# Antibody contacts with a loop and helix surface of MKRN2OS

This site on human MKRN2 opposite strand protein (MKRN2OS) posed a mixed chemical problem. Leucines and aromatic side chains lay beside loops bearing amides and charges, so an antibody Fv had to cover nonpolar surface while giving partners to the polar groups it shielded from water. All structures and binding effects described here were predicted by computation, not measured in a laboratory.

Target sequence: MHCAEAGKALIKFNHCEKYIYSFSVPQCCPLCQQDLGSRKLEDAPVSIANPFTNGHQEKCSFLLRPTQGTFLREYDGRSDLHVGITNTNGVVYNYSAHGVQRDGEGWEESISIPLLQPNMYGMMEQWDKYLEDFSTSGAWLPHRYEDNHHNCYSYALTFINCVLMAEGRQQLDKGEFTEKYVVPRTRLASKFITLYRAIREHGFYVTDCPQQQAQPPEGGGLC

Starting Fv: VH: QVQLVQSGAEVKKPGATVKISCKVSGYTFTDYYMHWVQQAPGKGLEWMGYINPNTGNTKYDPKFQGRVTITADTSTDTAYMELSSLRSEDTAVYYCARGGTYEWGEGDNAFDYWGQGTLVTVSS VL: DIVMTQSPDSLAVSLGERATINCKSSQSVLWSDNNKNYLAWYQQKPGQPPKLLIYWASTRESGVPDRFSGSGSGTDFTLTISSLQAEDVAVYYCQQYYDYYTFGQGTKLEQL

The prefixes H: and L: mark the antibody's heavy and light chains, and unprefixed residue numbers belong to the target. Numbering is sequential along each chain. Each mutant was built from, and compared with, the best design so far, called the incumbent.

## CDR-H2, CDR-H3 and CDR-L1 across the site

The first mutant was H:N57F + H:W104M. H:Asn57 had touched Gly168, while H:Trp104 had lain against Leu115, Gln117, Ile160, Leu164, Leu172, Phe177 and Tyr181, its backbone hydrogen-bonded to Tyr181. The pair ranked worse, and no reliable binding geometry emerged. Removing a broad indole from nonpolar surroundings was a plausible cause, but the two mutations were not separated.

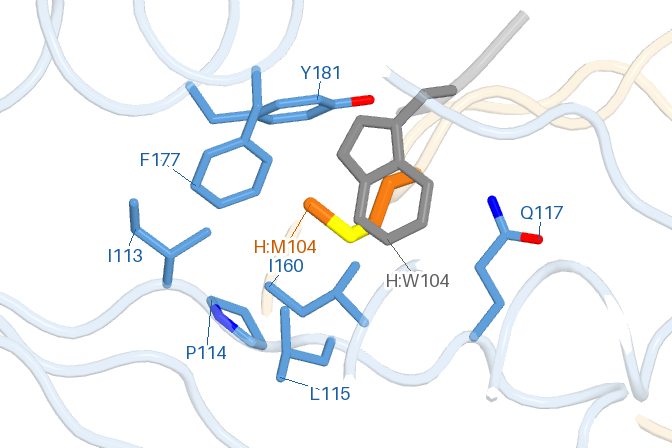
H:W104M near Leu115, Gln117, Phe177 and Tyr181, with the old side chain gray, the new one orange and target residues blue. Each close-up shows one of several predicted models, with close polar atoms joined by dashes; the text counts only contacts that most of the models share.

In H:N57Y + L:W31Y, the residues replaced were that same asparagine beside Gly168 and a tryptophan resting on Gln117 and Pro118. This mutant ranked far better and became the incumbent. H:Tyr57 covered Glu167 as well as Gly168, and L:Tyr31 kept the tryptophan's partners while hydrogen-bonding to the Leu116 backbone. Elsewhere, hydrogen bonds formed between the H:Tyr102 and Gln170 backbones and between H:Asp108 and Asn119. Wider coverage and better polar pairing probably helped, though neither mutation could take sole credit.

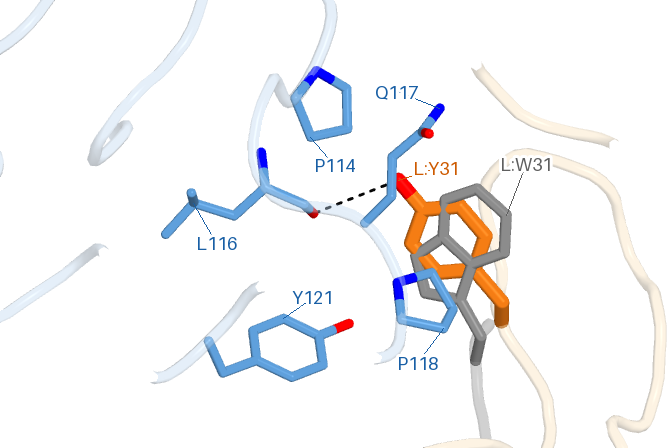
L:W31Y beside Leu116, Gln117 and Pro118.

## CDR-L3 at the Asn119 loop

L:Y101F removed the hydroxyl from a tyrosine lying against Asn119. It was predicted to be damaging. The phenylalanine still touched Asn119, but the heavy-chain contacts shifted: H:Tyr33 and H:Asn52 gained hydrogen bonds to the Glu167 backbone, while H:Tyr57 left Glu167 and Gly168 and H:Tyr102 lost its bond to Gln170. The cost may have come from this rearrangement.

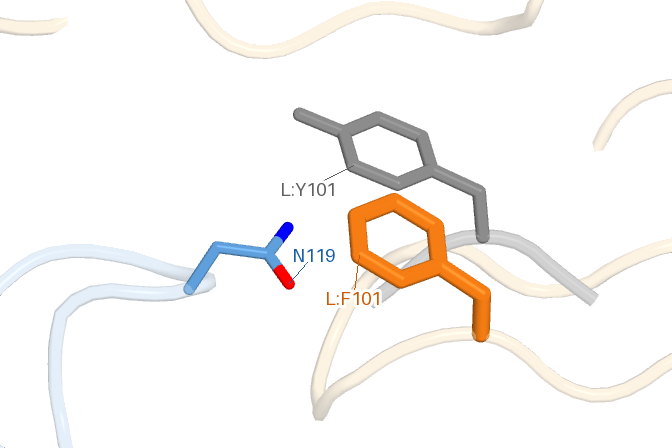
L:Y101F next to Asn119.

L:Y98L replaced a tyrosine that contacted Pro118 and Tyr121, hydrogen-bonded to the latter, and paired its backbone with that of Asn119. The mutant ranked far worse and could not be placed on the target with confidence. Leucine lacks both the hydroxyl and the flat face that suits a proline ring, and either loss could have mattered.

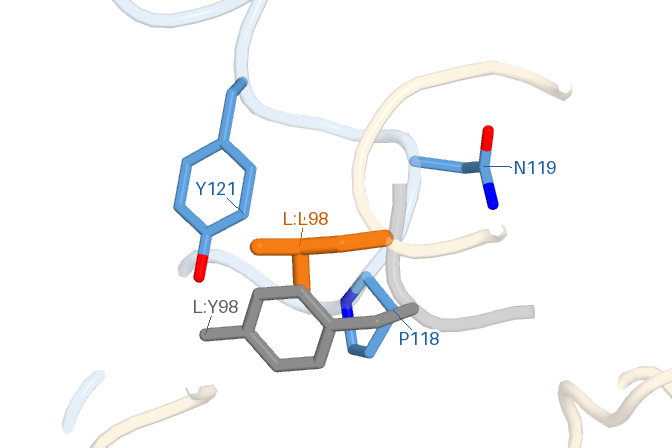
L:Y98L with Pro118, Asn119 and Tyr121.

## CDR-H3 at the nonpolar patch

H:W104D put aspartate in place of the indole, which in the incumbent touched Leu115, Gln117, Met120, Leu164, Leu172 and Tyr181. This mutation was predicted to be severely damaging, and the modelled complex was uncertain. A small carboxylate would probably leave the patch unfilled and be costly to bury.

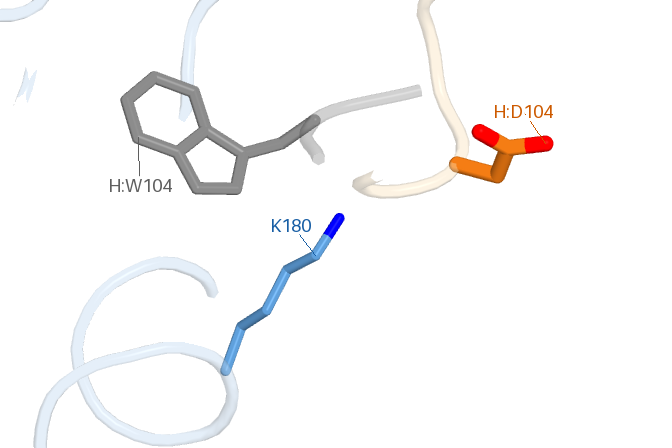
H:W104D near Lys180, with the old binder superimposed on the new pose.

## CDR-L3 backbone and rings around Asn119

L:Y100P changed a residue whose backbone hydrogen-bonded to Asn119. It ranked far worse than the incumbent, with no dependable pose to inspect. Proline has no amide hydrogen and restricts backbone angles, so it may have broken that bond or distorted the loop.

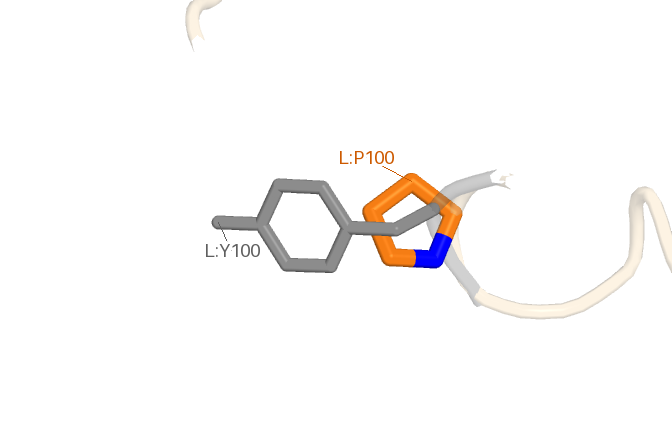
L:Y100P with the old binder overlaid on the new pose and no target residue near enough to draw.

L:Y101W exchanged the tyrosine against Asn119 for a larger aromatic. Predicted to be advantageous, it was carried forward. The tryptophan still met Asn119, H:Asp108 gained a salt bridge to Arg169, and the L:Tyr98 backbone added a bond to Asn119, although the H:Gly105 backbone lost its bond to Gln117. Tryptophan and tyrosine both offer more bulk and polarity than phenylalanine, which may have helped position the neighbouring loops.

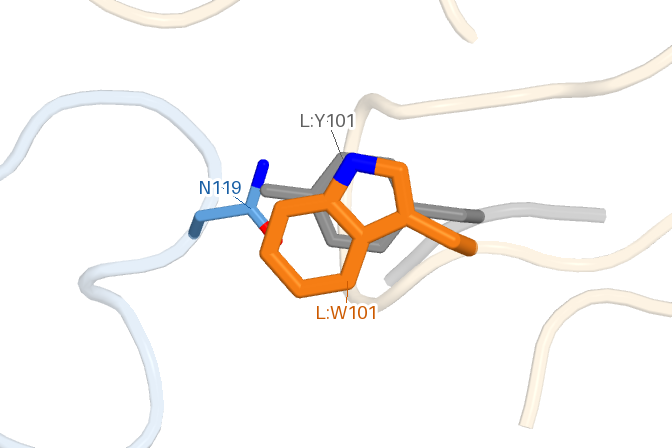
L:Y101W alongside Asn119.

## CDR-H3 and CDR-L3 along Gln117, Asn119 and Tyr181

H:G105L added a side chain where glycine had only grazed Gln117 and Tyr181. The result ranked worse. Leucine made fuller contact with both, but the adjacent H:Trp104 traded Leu172 for Ile113, suggesting that the branched side chain had disturbed the seating of the indole.

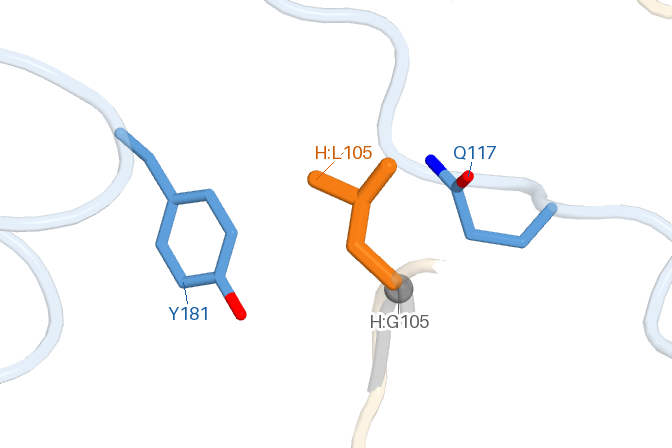
H:G105L near Gln117 and Tyr181.

L:Y97T shortened a residue that hydrogen-bonded to Asn119 through its backbone. The mutation was predicted to be damaging. Threonine kept that bond and H:Gly105 regained its bond to Gln117, but the H:Asp108 salt bridge and the added L:Tyr98 backbone bond disappeared. The tyrosine ring may therefore have supported the interface indirectly.

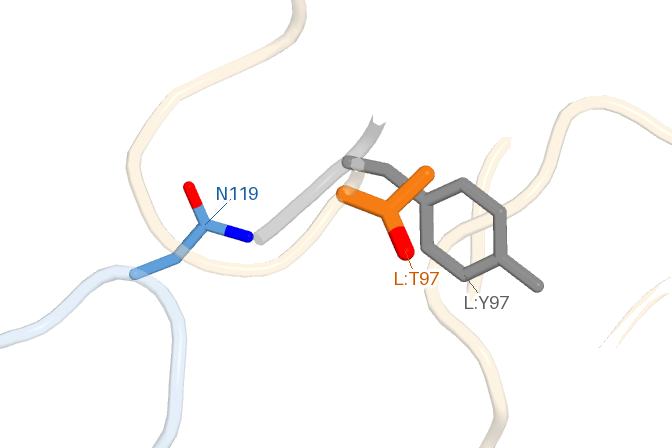
L:Y97T beside Asn119.

With H:G105H, an imidazole replaced the glycine that sat at the edge of Gln117 and Tyr181. It was predicted to be tolerated, ranking about level, and the incumbent stayed. Histidine leaned on both residues and hydrogen-bonded to Gln117. Other heavy-chain contacts formed with Asn119 and Arg169, while L:Asp33 left Pro114. That loss, or the cost of desolvating a polar ring, may have offset the gains.

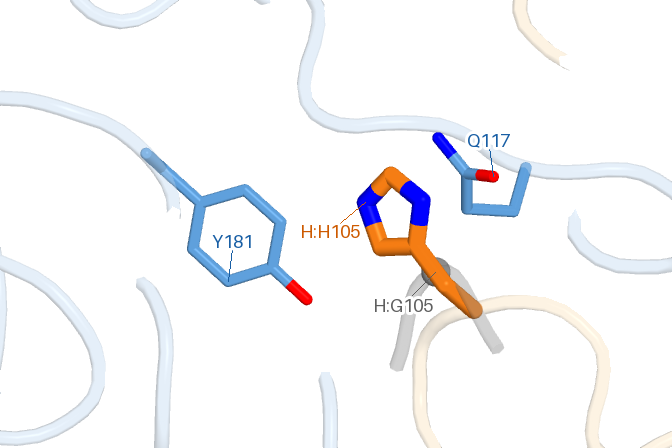
H:G105H with Gln117 and Tyr181.

H:G105Y placed a phenol at the same lightly engaged glycine. This mutant ranked better and took over as incumbent. Tyrosine lay against Gln117 and Tyr181, the H:Glu103 backbone bonded to Arg169, and H:Asp108 settled against Asn119. Leucine and histidine had reached the same partners, so the advantage probably came from a broad ring that fitted without displacing other contacts.

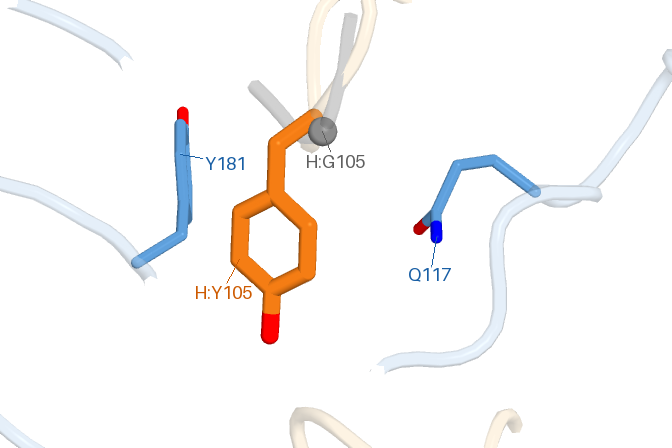
H:G105Y next to Gln117 and Tyr181.

## CDR-H2 at Glu167 and Gly168

H:K59T removed a lysine that formed a salt bridge with Glu167. The ranking was essentially unchanged, and the mutation was not kept. Threonine found no lasting partner, H:Trp104 exchanged Met120 for Ile113, and L:Tyr98 lost a backbone bond to Asn119. The bridge apparently contributed little, as is common when water competes for the charges.

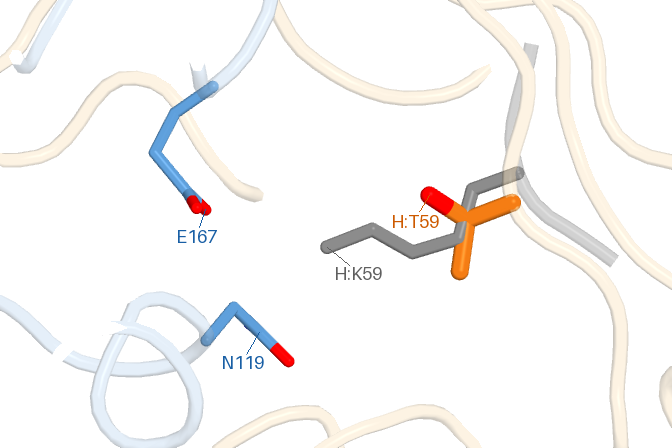
H:K59T with Glu167 and Asn119.

H:Y50N replaced a ring that only brushed Glu167. This too was predicted to be tolerated, leaving the incumbent in place. Asparagine made no consistent contact with the target, and there had probably been little to lose.

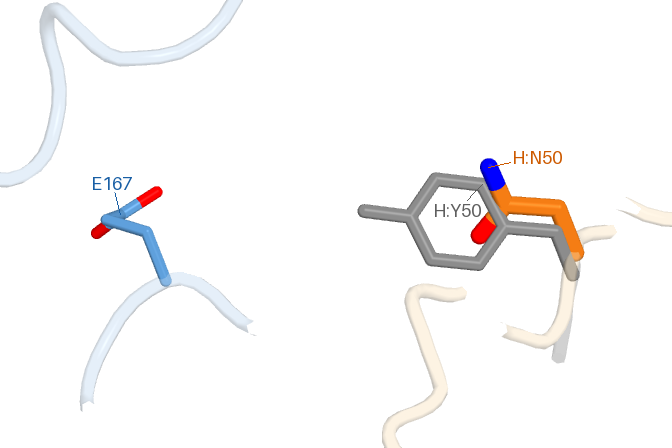
H:Y50N near Glu167.

H:Y57Q substituted a flexible amide for the ring covering Glu167 and Gly168. It ranked far worse, and its placement was unreliable. Glycine leaves the target backbone open to a flat ring, and glutamine presumably covered it poorly. This supported a role for H:Tyr57 in the earlier double mutant, without settling the share of L:Tyr31.

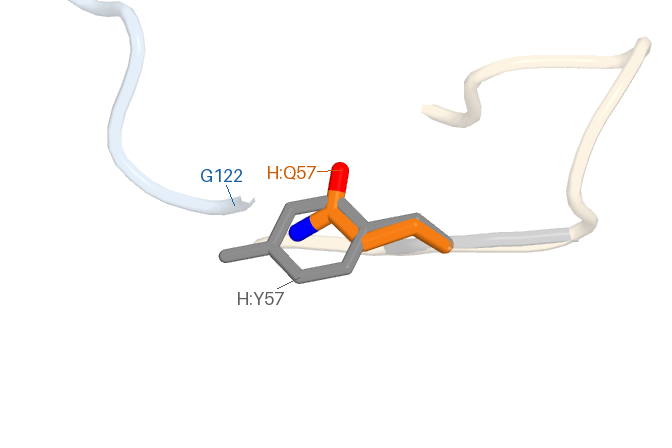
H:Y57Q near Gly122, with the old binder superimposed on the new pose.

## The whole interface

The best design carried H:N57Y + H:G105Y + L:W31Y + L:Y101W. It ranked far better than the start, and its interface was predicted with moderate confidence.

Final Fv: VH: QVQLVQSGAEVKKPGATVKISCKVSGYTFTDYYMHWVQQAPGKGLEWMGYINPNTGYTKYDPKFQGRVTITADTSTDTAYMELSSLRSEDTAVYYCARGGTYEWYEGDNAFDYWGQGTLVTVSS VL: DIVMTQSPDSLAVSLGERATINCKSSQSVLYSDNNKNYLAWYQQKPGQPPKLLIYWASTRESGVPDRFSGSGSGTDFTLTISSLQAEDVAVYYCQQYYDYWTFGQGTKLEQL

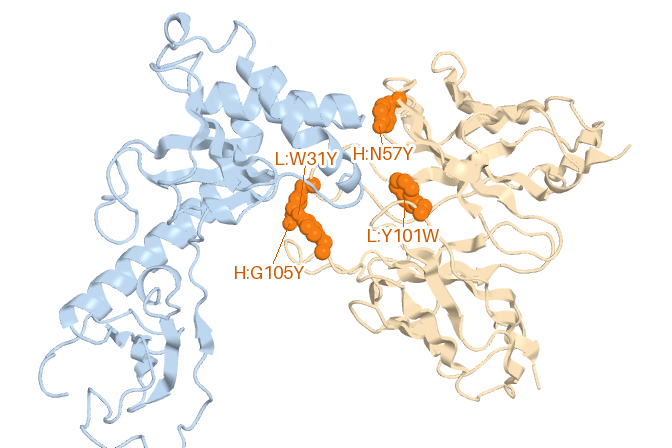
The final complex, with the target pale blue, the binder pale orange and side chains that differ from the start as orange spheres.

The predictions favored aromatic side chains across this site: H:Trp104 among the leucines, H:Tyr105 against Gln117 and Tyr181, H:Tyr57 over Glu167 and Gly168, and L:Tyr98 against Pro118 and Tyr121. Around Asn119 they favored L:Trp101, L:Tyr97 and a CDR-L3 backbone able to hydrogen-bond. L:Tyr31 fitted beside Gln117 and Pro118 but was never tested alone, while H:Tyr50 and H:Lys59 each accepted a smaller polar residue. The changes to avoid were a small charged residue in place of H:Trp104, leucine next to it, proline in place of L:Tyr100, phenylalanine in place of L:Trp101, and loss of the ring at H:Tyr57, L:Tyr97 or L:Tyr98.